How do you hold on to a surface where oily side chains sit among charged ones? A binder has to cover the first kind without stranding the second away from water or a partner. That is the problem posed by this site on a type II toxin-antitoxin system RelE/ParE family toxin from the Terrabacteria group, and our binder is a nanobody. Every structure and binding effect described here is computed, not measured.

The target sequence: MYEIIFYDTADGKCPVQDFLDSLDSKFLAKTLRTIDLLETNGPLLREPYSKPLENGIFELRTKHGSDINRVFYFFIIGQKIILTNGIIKKTNKTPKSAIDLAKKYKTDYEWRHRNEQL

The starting nanobody: QVQLQESGGGLEQPGGSLRLSCATSGVSGTILAQGWYRQAPGKQRELVATFLLMGRIEYADFVEGRFTISRDNAKNTVYLQMNGLRPEDTAVYYCHASILLRATDKIEDYWGQGTQVTVSS

Folding the sequences together gives this model.
């Protein structure tokens, strides 16, 4: 079982919390159930729920009607998963800007926690 | 049948301390937020402190480090340690929970009856 952690920016904002707050309650419920699957399965989670992207970034996918949200994440040492940001798109193609933001947040997290990861 | 039971209010001097407790029972769902609001006479109810998902905590700016929220997850009980009390902290303090209900996938807000905190001027 993995520990789920929401990434915080250096000034204390939480992009995933803001994203979850934007969802209607049924979409939120499905998204939380998908996060539970990630917590339970970790790196074993497969399509349709998880897809590897690049630079160690993965996307977690939740469908609700014609909408799909995507929450980006990466693994760190100690069976921990860091969720970076989320988006809603009706298409199967993940925007480059969202992936680039996830990479930026991963780099920021790794730099600020560099003395805690062994 | 979600129930919230507050305790710990009372009368204090400026600079004094109080500890509020709130036990939550009857939850069938996911607690999205759990914490404390307050309402002074003639004012709107305002956030004081709350737990959010994944153990995150939010404090209102006016807390200024004086209050600390804590939680015993085994007892579903939330505490508010209030130090450095000021006359402007005088209000009814309400326990609050926002719950995503398992049966309906709807978000519902639940409130306790409130406990009076009075700080003499």
């Amino acid at each position: 079982m993995y520990e789920i952690i929401f990434y915080d920016t250096a000034d204390g904002k939480c992009p995933v919390q803001d994203f979850l707050d934007s969802l209607d309650s049924k979409f939120l419920a499905k998204t939380l159930r998908t996060i539970d699957l990630l917590e339970t399965n970790g790196p074993l989670l497969r399509e349709p729920y998880s897809k590897p992207l690049e630079n160690g970034i993965f996307e977690l996918r939740t469908k609700h009607g014609s909408d799909i949200n995507r929450v980006f994440y990466f693994f760190i040492i100690g069976q921990k998963i860091i969720l970076t940001n989320g988006i809603i798109k009706k298409t199967n193609k993940t925007p480059k800007s969202a992936i680039d933001l996830a990479k930026k947040y991963k780099t920021d997290y790794e730099w600020r926690h560099r003395n805690e990861q062994l | 049948q979600v129930q919230l039971q507050e305790s710990g209010g009372g009368l204090e001097q400026p600079g004094g301390s109080l500890r509020l407790s709130c036990a939550t029972s009857g939850v069938s769902g996911t607690i999205l937020a759990q914490g404390w609001y307050r309402q002074a006479p003639g004012k709107q109810r305002e956030l004081v402190a709350t737990f959010l998902l994944m153990g995150r905590i939010e404090y209102a700016d006016f807390v200024e480090g004086r209050f600390t929220i804590s939680r015993d997850n085994a007892k579903n009980t939330v505490y508010l340690q209030m130090n450095g009390l000021r006359p402007e902290d005088t209000a009814v303090y309400y326990c609050h929970a926002s719950i995503l209900l398992r049966a309906t996938d709807k978000i519902e807000d639940y409130w306790g009856q409130g406990t009076q905190v009075t700080v003499s001027s």

Numbering runs sequentially along each chain and follows no antibody scheme. At the start, the nanobody's CDR2 loop lies against the target's strand residues I4 and F6 and loop residues D8 and C14, while CDR1 and CDR3 meet a helical stretch from S25 to R33. Each candidate makes one mutation in the template, the best design so far.

We begin with D to N at position 109, a CDR3 residue with no steady hold on the target. The candidate is a better predicted binder and becomes the template. The asparagine finds no lasting partner either, so although a negative charge is gone, the contacts don't explain the gain.

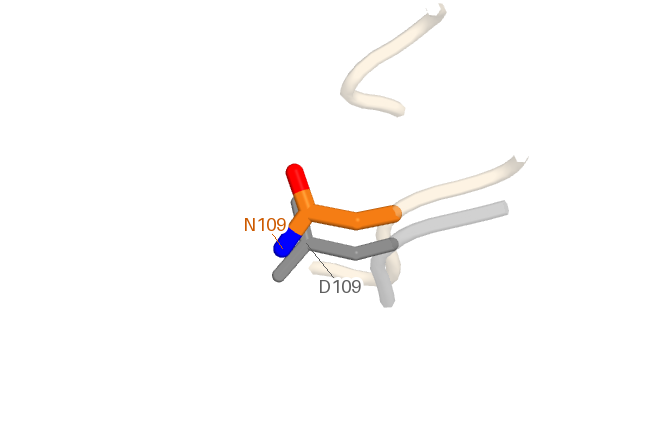
D to N at position 109, with the old side chain gray and the new one orange; target residues, blue in these close-ups, are too distant to draw here. In every panel, a dashed line is a polar contact in that particular model; the text goes by what most predictions agree on, which may be fewer bonds.

In CDR1, the nanobody's L32 rests against target L28. Changing L to N at position 32 gives a far poorer predicted binder, with no reliable placement on the target. A polar amide is probably a bad substitute where two leucines shield each other from water.

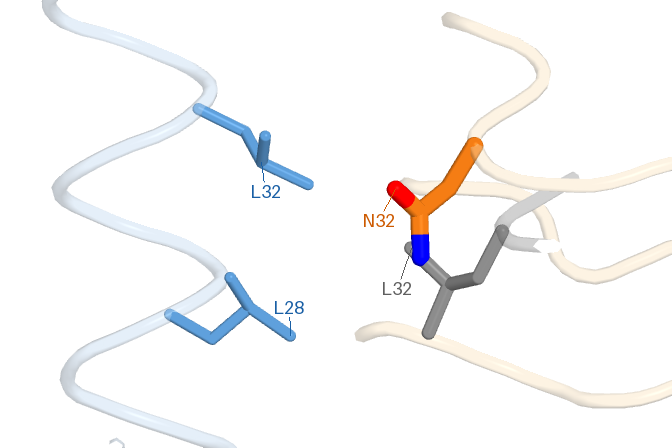
L to N at nanobody position 32, with target L28 and L32.

Next comes R to G at position 56 in CDR2, where the template's arginine lies against target F6 and C14. By the score, this candidate is far inferior. Its position on the target is uncertain, plausibly because glycine removes the whole side chain and loosens the loop.

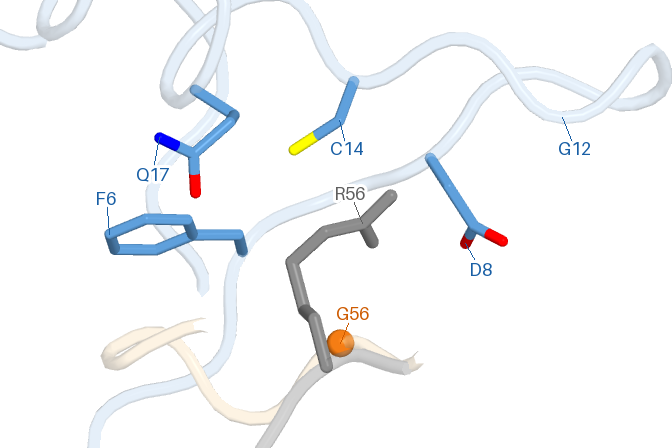
R to G at position 56, overlaid on the template's pose, with target F6, D8 and C14.

D105 in CDR3 touches target K26 and A29, makes a backbone hydrogen bond to S25 and forms a salt bridge with R33. With D to A at position 105, the nanobody is a poorer predicted binder. Alanine keeps the S25 bond and the K26 contact but loses A29 and R33, suggesting that the charge pair is useful.

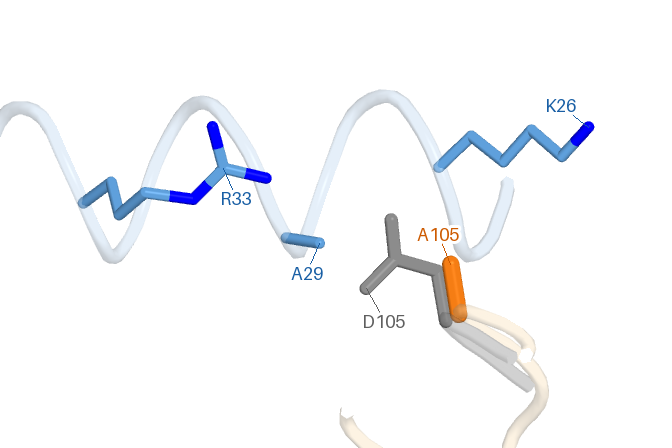
D to A at position 105, beside target K26, A29 and R33.

The mutation L to V at position 53 shortens a CDR2 side chain that leans on target F6. The result is far inferior by the score. Valine still reaches F6, but in CDR3, L100 loses target L28 and D105 loses target K26. A shorter residue, branched close to the backbone, may shift how the whole nanobody sits.

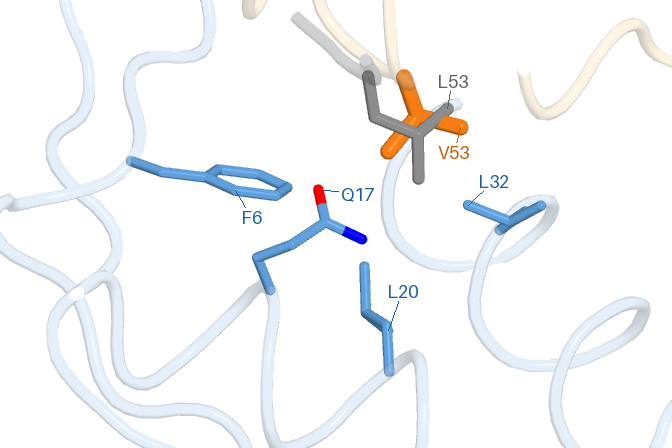
L to V at position 53, among target F6, Q17, L20 and L32.

Back in CDR3, D to W at position 105 replaces the aspartate that meets target S25, K26, A29 and R33. This is a much poorer predicted binder, and no convincing complex emerges. Tryptophan cannot form the salt bridge, and its bulk probably crowds the helix.

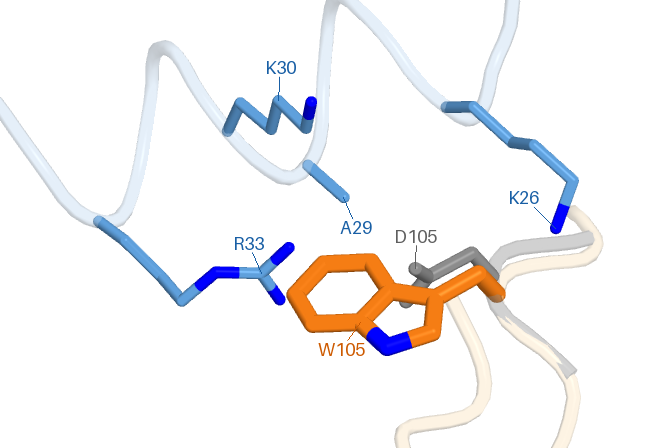
D to W at position 105, overlaid on the template's pose, with target K26, A29, K30 and R33.

T30 in CDR1 only grazes the target's L32. Changing T to F at position 30 produces a candidate that is superior by the score, and it takes over as template. The ring lies against target L32, R33 and D36, likely covering helix surface that threonine is too small to reach.

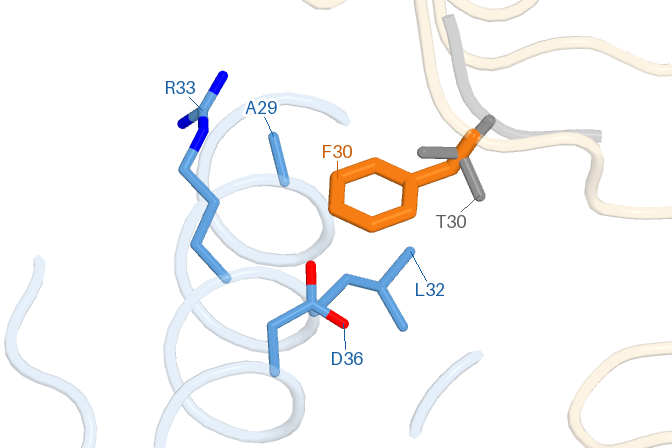
T to F at position 30, facing target A29, L32, R33 and D36.

With L to H at position 53, a polar ring replaces the leucine beside target F6. The nanobody is now a far poorer predicted binder and has no well-defined place on the target. Histidine's nitrogens need hydrogen-bond partners, which this largely oily spot may not supply.

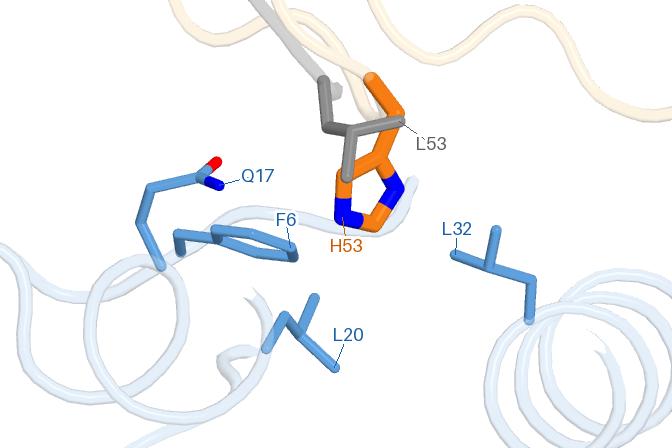
L to H at position 53, with target F6, Q17, L20 and L32.

The mutation F to R at position 30 puts a charge where the ring covers target L32, R33 and D36. The two designs are about level by the score, so the template keeps F30. Arginine retains target L32 and forms a salt bridge with D36, while the R33 contact goes and nanobody L100 loses target L28. The new charge pair may offset the lost packing.

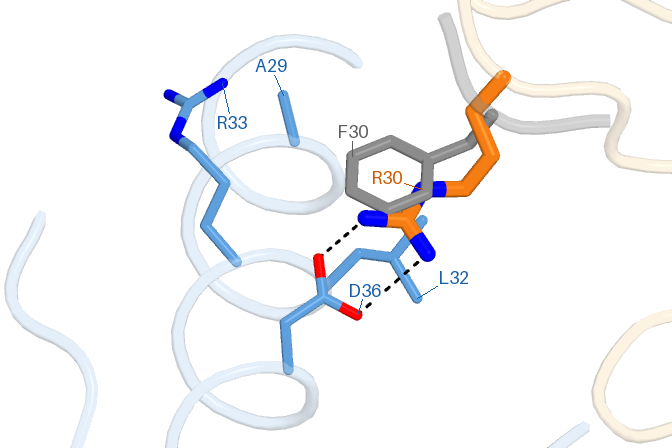
F to R at position 30, alongside target A29, L32, R33 and D36.

Another candidate carries L to F at position 53, enlarging the side chain that touches target F6. It is far inferior by the score. Phenylalanine contacts both F6 and L32 on the target, but the nanobody's R56 comes off F6. The ring seems to make room for itself at its neighbor's expense.

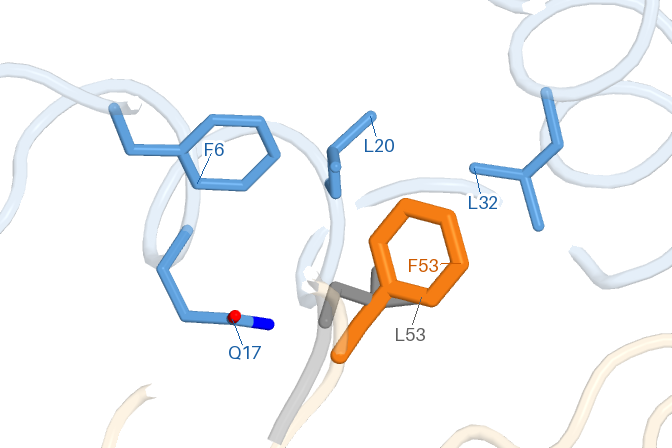
L to F at position 53, near target F6, Q17, L20 and L32.

In CDR1, L to W at position 32 swaps the leucine against target L28 for a double ring. The outcome is a much poorer predicted binder, whose bound arrangement is unresolved. Taken with the asparagine result, this suggests that the position needs moderate size as well as hydrophobicity.

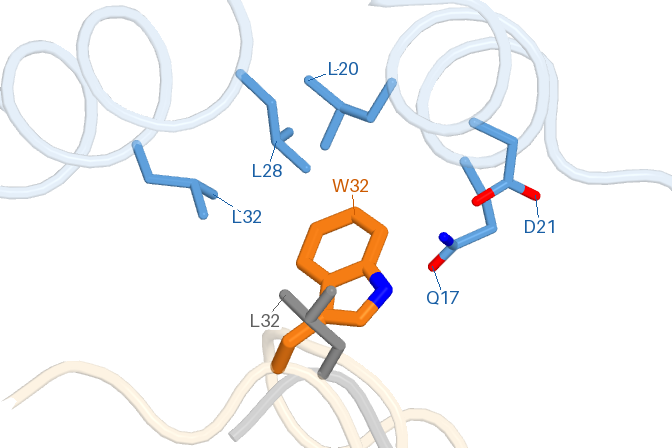
L to W at nanobody position 32, with target Q17, L20, D21, L28 and L32.

In the current template, R56 touches target F6 and C14 and also forms a salt bridge with D8. Changing R to H at position 56 leaves the candidate far inferior by the score. Histidine keeps C14 and hydrogen-bonds to D8 but misses F6. Nanobody L52 gains a contact with target Q17, and L53 a backbone hydrogen bond to it, yet these apparently cannot replace arginine's reach and charge.

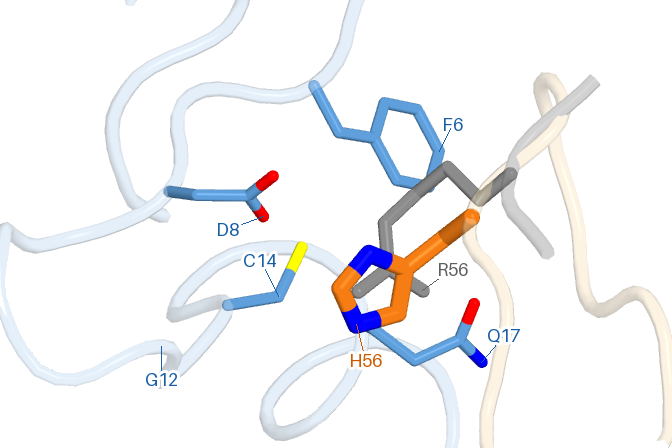
R to H at position 56, with target F6, D8, C14 and Q17.

Nearby in CDR2, L52 just brushes target Q17. With L to F at position 52, the nanobody is a far poorer predicted binder. The ring hardly engages Q17 either, but its neighbors change partners: L53 and R56 both leave target F6, and R56 touches Q17 and trades its salt bridge with D8 for one with D18. The added bulk probably pushes CDR2 out of register.

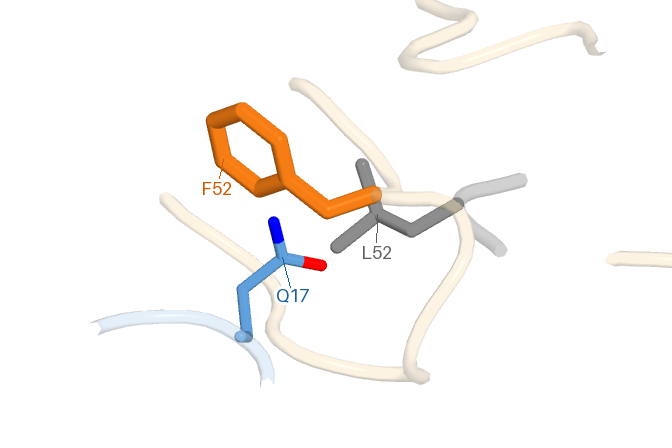
L to F at position 52, next to target Q17.

The mutation D to T at position 105 puts a neutral, polar residue where aspartate meets target S25, K26, A29 and R33. By the score it is far inferior. Like alanine, threonine keeps only the S25 backbone bond and the K26 contact. The missing salt bridge likely matters, though the contacts don't explain why threonine fares worse than alanine.

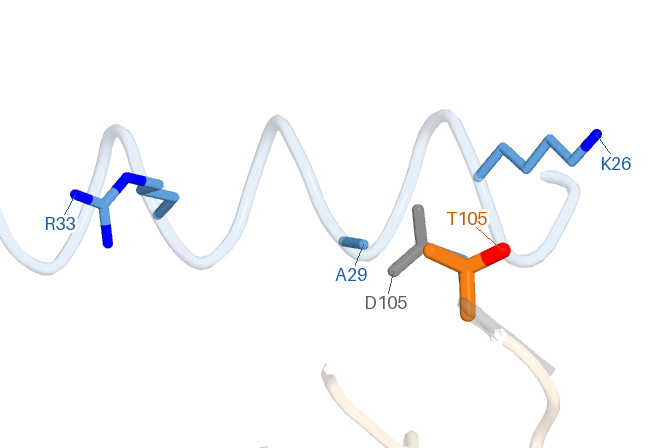
D to T at position 105, facing target K26, A29 and R33.

Changing R to K at position 56 preserves the positive charge of the residue that lies on target F6 and C14 and pairs with D8. The candidate is a much poorer predicted binder. Lysine makes all three contacts, so they offer no explanation. Perhaps arginine's flat guanidinium group packs and hydrogen-bonds in a way that lysine's amine cannot.

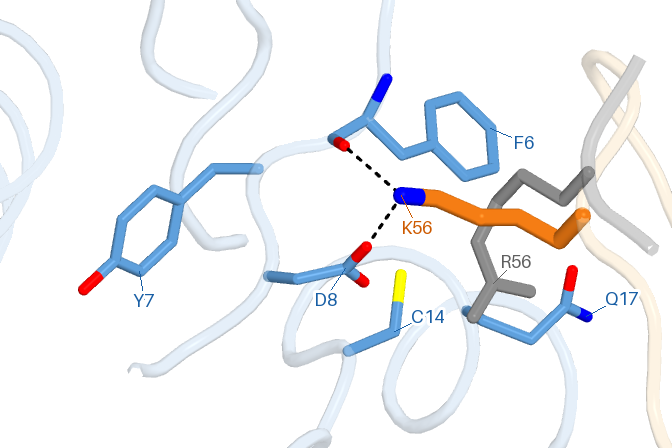
R to K at position 56, with target F6, Y7, D8 and C14.

M54 in CDR2 sits on the target's strand residues I4 and F6. The candidate with M to Y at position 54 is a better predicted binder and becomes the template. Tyrosine keeps both contacts and adds target I35, although nanobody L53 comes away from F6. A broad, rigid ring probably spans the hydrophobic surface between strand and helix better than flexible methionine does.

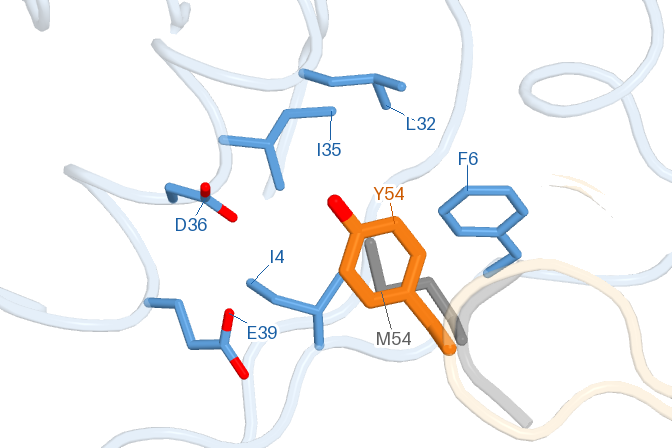
M to Y at position 54, with target I4, F6, L32, I35, D36 and E39.

In CDR3, L to V at position 100 trims a side chain that now touches target S25, L28 and A29. Predicted binding is essentially unchanged, and the template keeps its leucine. Valine contacts only A29, which suggests that the other two contacts add little.

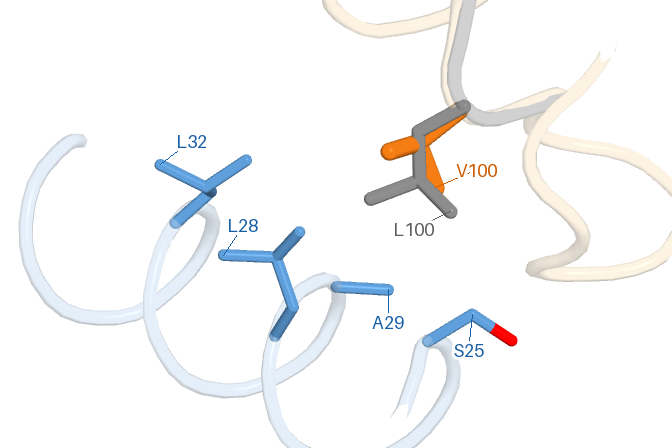
L to V at position 100, beside target S25, L28, A29 and L32.

The best design overall combines D to N at position 109, T to F at position 30 and M to Y at position 54. It is a far better predicted binder than the starting nanobody, and its interface is modelled with confidence.

Its sequence: QVQLQESGGGLEQPGGSLRLSCATSGVSGFILAQGWYRQAPGKQRELVATFLLYGRIEYADFVEGRFTISRDNAKNTVYLQMNGLRPEDTAVYYCHASILLRATDKIENYWGQGTQVTVSS

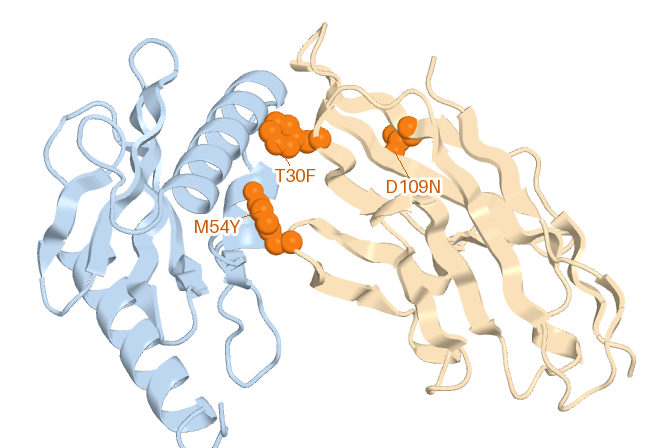
The whole final complex, with the target pale blue, the nanobody pale orange and the side chains that differ from the start as orange spheres.

So what does this target want? The predictions favor a closely fitted hydrophobic center flanked by salt bridges. In the center, they favor leucines at nanobody positions 32 and 53, which end up against target L28 and L32 respectively, and a tyrosine at 54 spanning target I4, F6 and I35. On one flank, arginine at 56 pairs with target D8 while covering F6 and C14, and even lysine is no substitute. On the other, aspartate at 105 pairs with target R33.

There is more freedom elsewhere along the helix. Nanobody position 30 does about equally well with a phenylalanine that covers the surface or an arginine that pairs with target D36, and position 100 accepts leucine or valine. At 109, asparagine is favored over aspartate without any steady contact.

The predictions argue against making the leucines at 32 and 53 polar or changing their size, adding bulk at 52, and replacing either R56 or D105. Extra contact appears to help when those two charged residues keep their partners, and is a poor trade when it pulls the arginine off target F6.